# Reading a Binding Site, One Mutation at a Time

One acidic side chain stands out on this target's surface: a helix glutamate ringed by loops rich in proline and alanine. The target is a sequence from Micrococcus annotated as acetoacetyl-CoA synthetase / long-chain-fatty-acid–CoA ligase, possibly one domain of it. The binder is an 88-residue minibinder.

Target sequence: MRPEAVGELAHLRGGLNVYPREIEEVLYEHPAVAEAAVVGVPHPELGQDVAAHVVLAPGAHATEDELIQHVKSQVAPYKYPRTVSVRDGLPKTATGKILKRGLTPAE

Starting binder: QRYALSPEQQREAERLIRETQELLEIAKGYGDLYAKYGRLFEIFIPVFRALAEMPASERERTQALFRRIARNARRLMRRFRRDLRAAQ

Here is the predicted structure of the unmutated complex.
Amino acid sequence: MRPEAVGELAHLRGGLNVYPREIEEVLYEHPAVAEAAVVGVPHPELGQDVAAHVVLAPGAHATEDELIQHVKSQVAPYKYPRTVSVRDGLPKTATGKILKRGLTPAE
Amino acid sequence: QRYALSPEQQREAERLIRETQELLEIAKGYGDLYAKYGRLFEIFIPVFRALAEMPASERERTQALFRRIARNARRLMRRFRRDLRAAQ
């Protein structure tokens, strides 16, 4: 199994596939979202879960719960993240791409 | 020049704000439509205003963000109009 493929499947909630890109695309449709990154996180009961990190667009006002409910309304119930963190910025590579490793918990 | 958005994008932002305001007012007369679309329309308006005021130093990022948000707004407006027709 390739590390990248495991990373894509790192969002297996109770054995069900959740792909970060699917959730990120839904978040990007919300008018308040400037940037979004979805990462896998360890979960004591599910093995893995998903967490979303969002930077709000200029002029936008939205709560973390509002963003959670937005995703919940657009995807199957097992897919939506239970946590969305609104941040001032996301970690970036030298070329300006979002660096998900900076958001992933160690191990 | 002084602003990140091009003159064409400035005009588009103005049209999107006006159209969103019009649809929002219509939505207020239909409870289910307001519940589904109203909050999103309320968010789009200040976002478009803020993007139109972003400085030229933020040009590349602001223009890309505007293109995506405008596309999503137009999609949402189409969906709203479809649902409005079904509710009439």
């Amino acid at each position: 199994m390739r590390p990248e493929a495991v990373g894509e499947l790192a969002h297996l909630r109770g054995g069900l596939n959740v792909y970060p890109r699917e959730i990120e695309e839904v978040l990007y449709e919300h008018p308040a979202v400037a940037e979004a990154a979805v990462v896998g996180v360890p979960h004591p009961e599910l093995g893995q879960d998903v967490a979303a990190h969002v930077v709000l667009a200029p002029g936008a006002h939205a709560t973390e719960d509002e963003l959670i409910q937005h995703v919940k309304s657009q995807v199957a119930p097992y897919k939506y993240p239970r946590t969305v963190s609104v941040r001032d910025g996301l970690p970036k590579t030298a070329t300006g791409k979002i660096l998900k490793r900076g958001l992933t918990p160690a191990e | 020049q002084r602003y990140a958005l091009s003159p064409e994008q400035q005009r588009e932002a103005e049209r999107l704000i006006r159209e969103t305001q019009e649809l929002l007012e219509i939505a207020k007369g239909y409870g289910d439509l307001y519940a589904k679309y109203g909050r999103l329309f309320e968010i789009f308006i200040p976002v478009f205003r803020a993007l139109a005021e972003m400085p030229a130093s933020e040009r590349e990022r602001t223009q890309a963000l505007f293109r995506r948000i405008a596309r999503n707004a137009r999609r949402l407006m189409r969906r709203f109009r479809r649902d409005l027709r079904a509710a009439q």

That glutamate is the target's Glu66. In the starting model, the binder's Arg39, on its second helix, forms a salt bridge with it and hydrogen-bonds to the backbone of the target's His61. Along the same helix, Leu40, Ile43 and Phe44 lie against the target's Pro31, Val47 against Ala57 and Ala60, and Ala50 and Leu51 against Pro58, which Met54 also meets from the following loop. On the binder's third helix, Leu65 covers the target's Ala34, while Arg68 and Asn72 hydrogen-bond to the backbone around Tyr28.

Every structure and every effect on binding below is computed, from a structure prediction model's own judgement of the interface; nothing was measured. Each step changes the current lead, which at first is the starting design.

## Step 1: R39K/N72Q

The binder's Arg39 bridges to the target's Glu66 and bonds to the His61 backbone. Asn72, on the third helix, bonds to the Tyr28 backbone. What does R39K/N72Q do to complex formation?

Result: Complex formation is predicted to be strongly disfavoured, so the starting design stays the current lead. The model no longer places the binder with confidence, leaving no new contacts to read. Lysine keeps the positive charge, so charge alone may not be enough at 39, but the glutamine could equally be at fault.

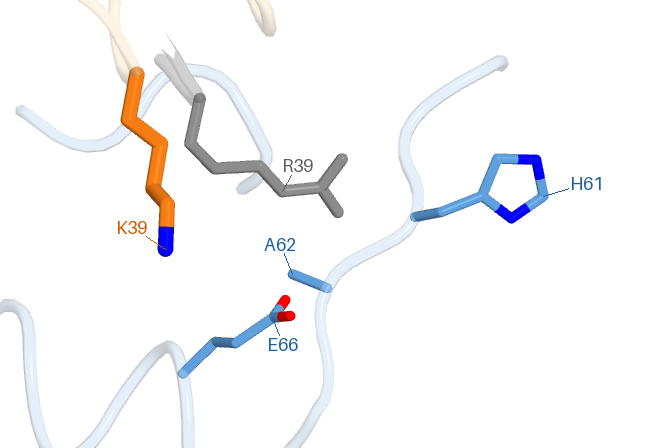
R39K on the binder, with the old side chain in gray, the new one in orange, and the target's His61, Ala62 and Glu66 in blue. These views use one predicted model apiece and draw its polar contacts as dashes; some don't hold up in repeat predictions, and the text doesn't count them.

## Step 2: R39M/R75I

Arg39 has the same partners as before. Arg75, further along the binder's third helix, only grazes the target's Glu29. Statement: R39M/R75I would impair recognition of the target. True?

Result: True; recognition is predicted to be much impaired, and the current lead is unchanged. The binding pose becomes unreliable. Both mutations remove a positive charge near a target glutamate, a plausible cause, though the two effects cannot be separated.

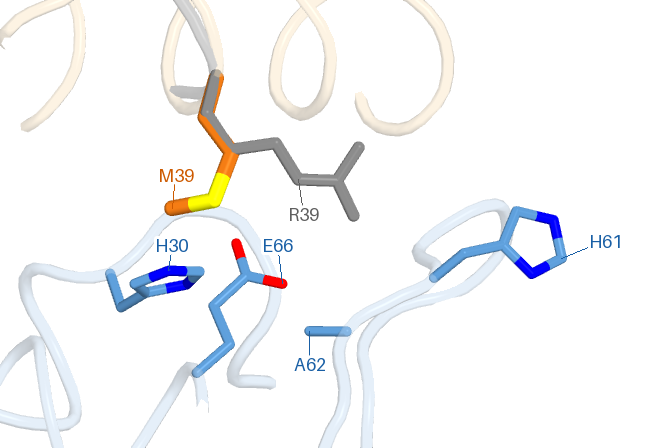
R39M laid onto the earlier design's pose, with the target's His30, His61, Ala62 and Glu66.

## Step 3: R39S

Now position 39 changes alone, and a short polar side chain replaces the arginine that meets Glu66 and the His61 backbone. Would the R39S variant be preferred over the current lead for engaging the target?

Result: No, the current lead is predicted to bind far better, and it stays in place. No trustworthy arrangement of the two chains emerges. Serine is small and uncharged, so it probably cannot replace the salt bridge to Glu66.

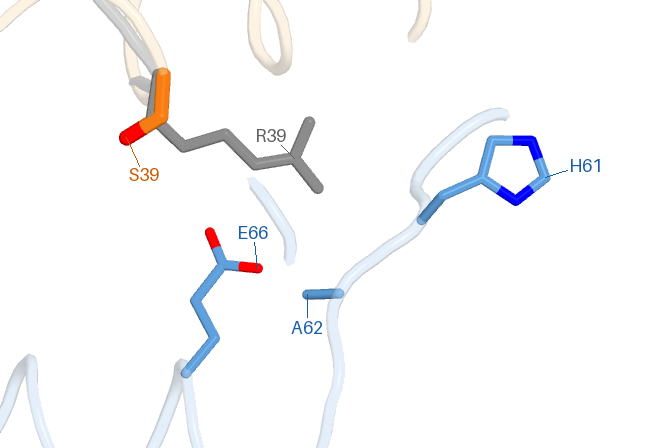
R39S laid onto the earlier design's pose, with the target's His61, Ala62 and Glu66.

## Step 4: E22R

Glu22 sits on the binder's first helix and has no steady contact with the target. If E22R, a reversal of charge, went into the binder, would the complex be more or less stable?

Result: Much less stable, by prediction, so the current lead stands. Confidence in the docked pose is lost. Since Glu22 was not touching the target, the contacts offer no explanation.

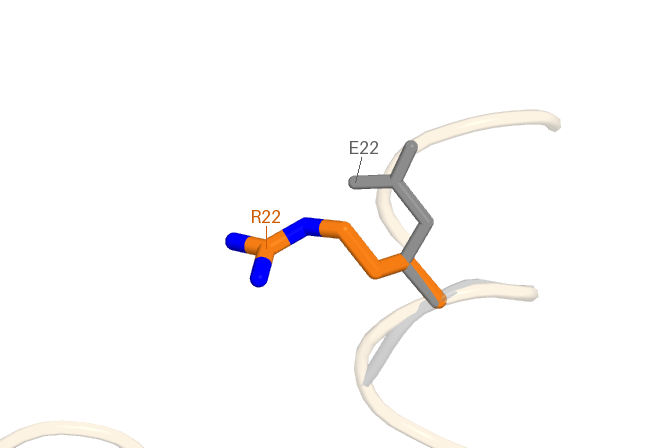
E22R laid onto the earlier design's pose, with no target residue close enough to be drawn.

## Step 5: Y3R

Tyr3 lies in a loop near the start of the binder, without steady target contact. Y3R trades an aromatic ring for a positive charge. Is complex formation favoured, disfavoured or unaffected?

Result: Complex formation is predicted to be disfavoured, plainly though not drastically, and the current lead is kept. Arg3 makes no steady target contact either, so the interface does not show why.

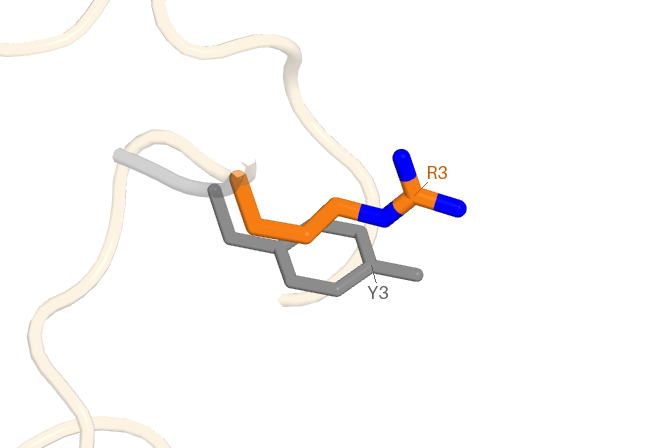
Y3R on the binder, with no target residue close enough to be drawn.

## Step 6: V47F

Val47, in the middle of the binder's second helix, rests on the target's Ala57 and Ala60. Statement: V47F, which adds an aromatic ring here, would impair recognition of the target. True?

Result: True; the predicted impairment is large, and Val47 remains in the current lead. The model cannot settle on a pose for the variant. Phenylalanine is much bulkier than valine, and there may be no room for it beside these small alanines.

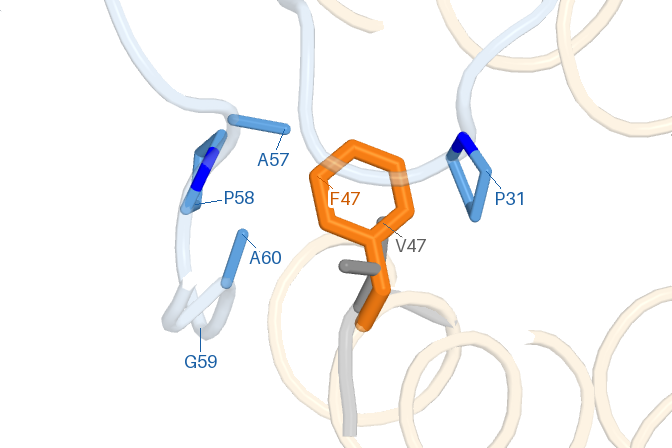
V47F laid onto the earlier design's pose, with the target's Pro31, Ala57, Pro58, Gly59 and Ala60.

## Step 7: R39V

Back to the arginine that pairs with the target's Glu66 and bonds to the His61 backbone. Would the R39V variant, with a compact hydrophobic side chain, be preferred over the current lead?

Result: No, the current lead is predicted to bind better, by a plain margin, and Arg39 stays. The variant's placement is again uncertain. Valine has no charge to offer Glu66, which likely accounts for at least part of the loss.

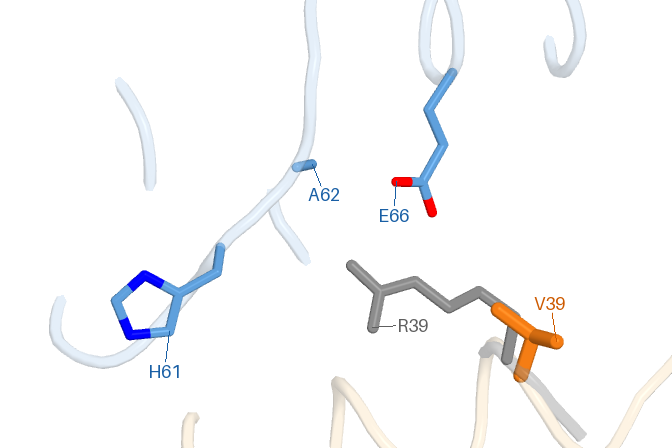
R39V laid onto the earlier design's pose, with the target's His61, Ala62 and Glu66.

## Step 8: K36R

Lys36 is near the start of the binder's second helix and holds no steady target contact. K36R keeps the positive charge. Would the complex be more or less stable?

Result: Much less stable, the model predicts, and the current lead does not change. The pose is not dependable. With charge conserved and no contact to lose, the cause stays unexplained.

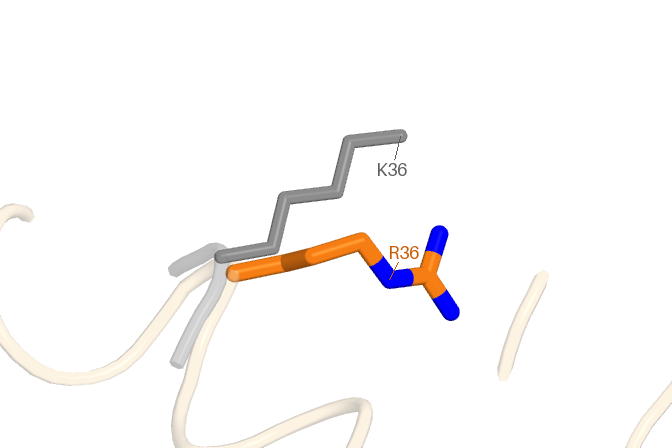
K36R on the binder, with no target residue close enough to be drawn.

## Step 9: R68V

Arg68, on the binder's third helix, lies against the target's Tyr28 and hydrogen-bonds to the backbone of Tyr28, Val33 and Ala34. What does R68V do to complex formation?

Result: Complex formation is predicted to be strongly disfavoured; Arg68 is retained in the current lead. The interface can no longer be modelled reliably. Valine's side chain cannot hydrogen-bond, so the links to those three backbone sites would be lost, a likely reason for the drop.

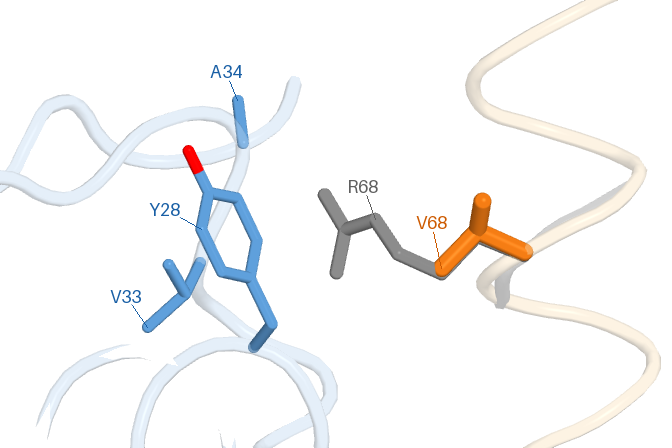
R68V laid onto the earlier design's pose, with the target's Tyr28, Val33 and Ala34.

## Step 10: V47W

Val47 returns, still resting on the target's Ala57 and Ala60, this time facing the largest aromatic side chain. Statement: V47W would impair recognition of the target. True?

Result: True; recognition is predicted to suffer badly, and the current lead holds. The model finds no pose it trusts. As with phenylalanine, excess bulk beside the alanines is the simplest reading.

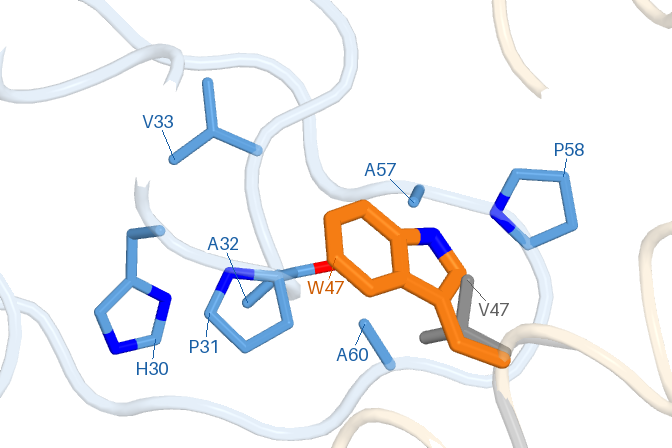
V47W laid onto the earlier design's pose, with the target's His30, Pro31, Ala32, Val33, Ala57, Pro58 and Ala60.

## Step 11: I43V/R68Q

The binder's Ile43 covers the target's Pro31 and Ala32, and Arg68 makes its backbone bonds around Tyr28. I43V trims a hydrophobic side chain, while R68Q keeps polarity but drops the charge. Would the double variant be preferred over the current lead?

Result: No, the current lead is predicted to bind better, and neither mutation is carried forward. The variant's contacts cannot be read with confidence. Glutamine is shorter than arginine and may not reach the same backbone sites, but the smaller valine could contribute too.

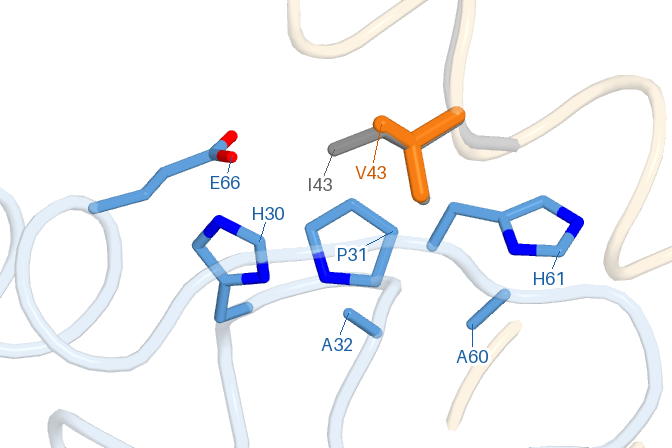
I43V laid onto the earlier design's pose, with the target's His30, Pro31, Ala32, Ala60, His61 and Glu66.

## Step 12: N72Y

Asn72 hydrogen-bonds to the backbone of the target's Tyr28. N72Y substitutes a large aromatic side chain that still carries a hydroxyl. Would the complex be more or less stable?

Result: More stable, by prediction, and N72Y becomes the current lead. Tyr72 gives up the bond to the Tyr28 backbone and rests against the target's Glu29 instead. Its larger surface may compensate for the lost bond.

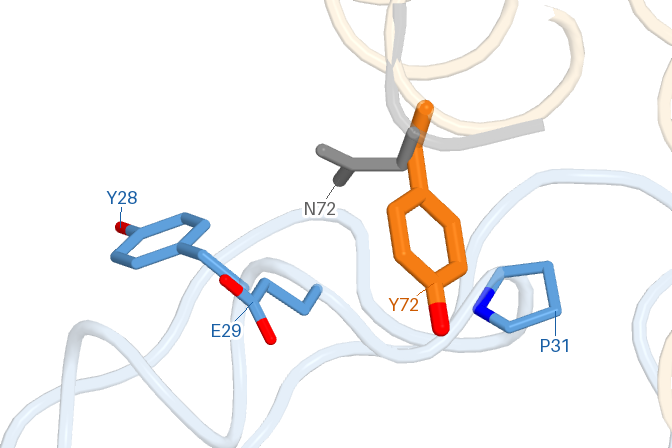
N72Y on the binder, with the target's Tyr28, Glu29 and Pro31.

## Step 13: I69N

Ile69, on the binder's third helix, only skims the target's Pro31 and Ala57. I69N puts a polar group in its place. Is complex formation favoured, disfavoured or unaffected?

Result: Complex formation is predicted to be strongly disfavoured, so the current lead, with Tyr72, stays. The docking becomes uncertain. A polar asparagine probably suits this hydrophobic neighbourhood poorly, although the original contacts were too light to explain so large a drop.

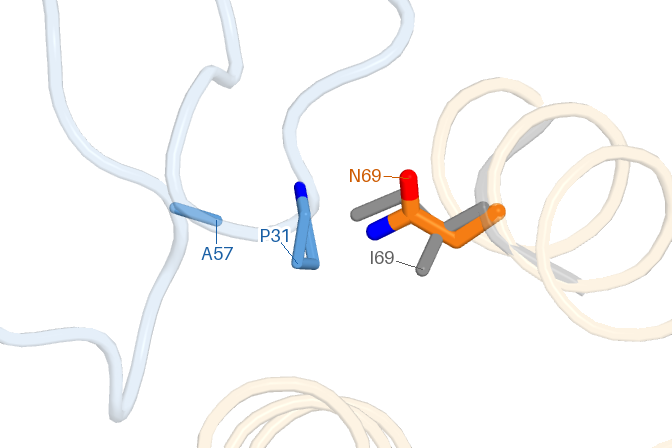
I69N on the binder, with the target's Pro31 and Ala57.

## Step 14: V47L/L65Y

Val47 touches the target's Ala57 and Ala60, and Leu65, on the third helix, covers Ala34. Both replacements are larger. Statement: V47L/L65Y would impair recognition of the target. True?

Result: True; a large impairment is predicted, and the current lead is unchanged. The pose cannot be relied on. Added bulk against small alanines could be the problem, but the pair does not reveal which position matters more.

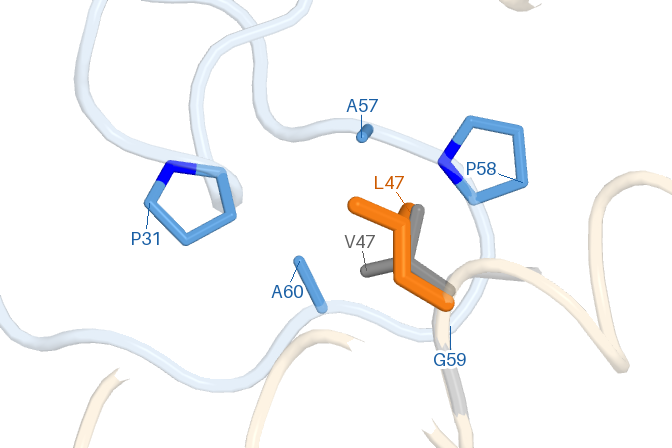
V47L laid onto the earlier design's pose, with the target's Pro31, Ala57, Pro58, Gly59 and Ala60.

## Step 15: L40K/M54E

The binder's Leu40 lies on the target's His30 and Pro31, while Met54, in the loop after the second helix, meets Pro58. L40K/M54E exchanges two hydrophobic side chains for charged ones. Would this variant be preferred over the current lead?

Result: Yes, it is predicted to bind better, and both mutations enter the current lead. Lys40 stays against Pro31 and gains a hydrogen bond to the target's His70; Glu54 still touches Pro58. Tyr72 now also bonds to the Glu29 backbone and reaches His30. The new polar link to His70 may help, but the pair shares the credit.

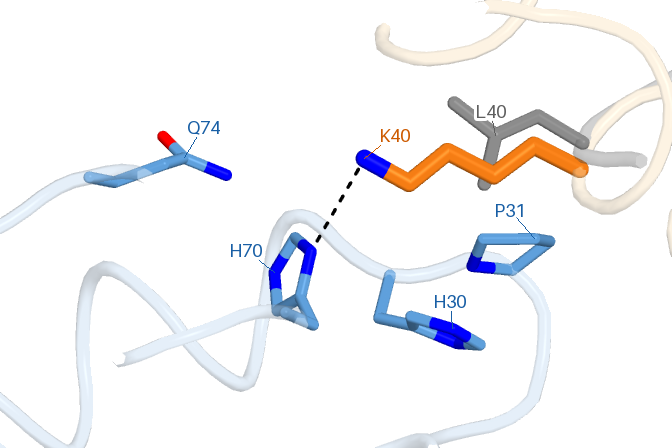
L40K on the binder, with the target's His30, Pro31, His70 and Gln74.

## Step 16: Y72N

In the current lead, Tyr72 lies against the target's Glu29, His30 and Pro31 and bonds to the Glu29 backbone. Y72N restores the original asparagine, with Lys40 and Glu54 in place. Would the complex be more or less stable?

Result: More stable, according to the prediction, and Y72N joins the current lead. Asn72 regains its bond to the Tyr28 backbone and keeps contact with Glu29. The preference at 72 has reversed since N72Y, so it seems to depend on the residues at 40 and 54, though the contacts do not show how.

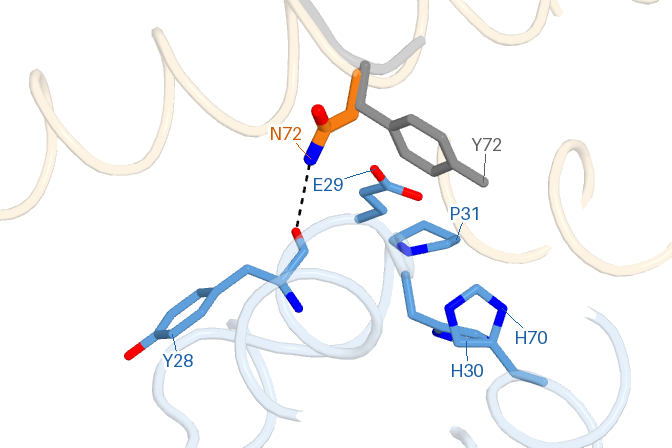
Y72N on the binder, with the target's Tyr28, Glu29, His30, Pro31 and His70.

## Step 17: E54W/R68I

Glu54 touches the target's Pro58, and Arg68 lies on Tyr28 while bonding to the backbone of Tyr28, Val33 and Ala34. E54W/R68I makes both positions hydrophobic. What happens to complex formation?

Result: Complex formation is predicted to be strongly disfavoured, and the current lead remains. Trp54 still meets Pro58, and Arg39 now also lies against Glu66, but Ile68 holds no steady target contact. Losing arginine's backbone bonds is a likely contributor, though the tryptophan cannot be cleared.

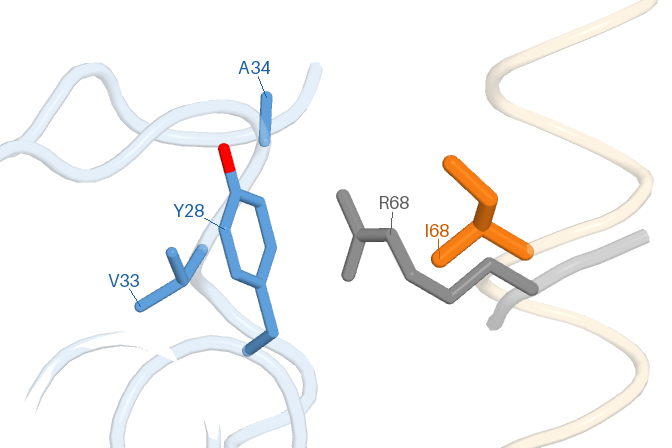
R68I on the binder, with the target's Tyr28, Val33 and Ala34.

## What this target wants from a binder

The best design overall is the lead from step 16: the starting binder plus L40K and M54E, with asparagine back at 72. It is predicted to bind far better than the start.

Final binder: QRYALSPEQQREAERLIRETQELLEIAKGYGDLYAKYGRKFEIFIPVFRALAEEPASERERTQALFRRIARNARRLMRRFRRDLRAAQ

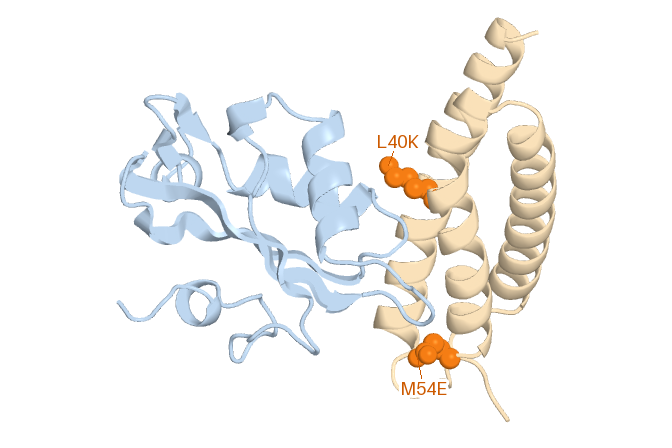
The whole final complex, with the target in pale blue, the binder in pale orange, and the side chains that differ from the start as orange spheres.

The predictions favor arginine at binder position 39, where it meets the target's Glu66 and the His61 backbone. Serine and valine each fell short alone; lysine and methionine did so only alongside other mutations. They also favor arginine at 68, serving the backbone of Tyr28, Val33 and Ala34. Valine failed there alone, and glutamine and isoleucine failed in pairs.

Between these anchors, the target's prolines and alanines call for hydrophobic side chains of fitting size. Valine at 47 is the clearest case: phenylalanine and tryptophan were both predicted to be much worse, and leucine failed in a pair. Ile43, Phe44, Ala50, Leu51 and Leu65 fill similar roles in the final model, but none was tested alone.

At the edge, polarity can pay. Lysine at 40 reaches His70 and glutamate at 54 tolerates Pro58, though their benefit was seen only together. At 72, asparagine is favored beside them, whereas tyrosine was favored over it before they arrived.

What to avoid, on these predictions, is removing either arginine, crowding position 47, or placing asparagine at 69. Nor are positions away from the interface free to change: Y3R, E22R and K36R were all predicted to weaken binding, for reasons the contacts do not reveal.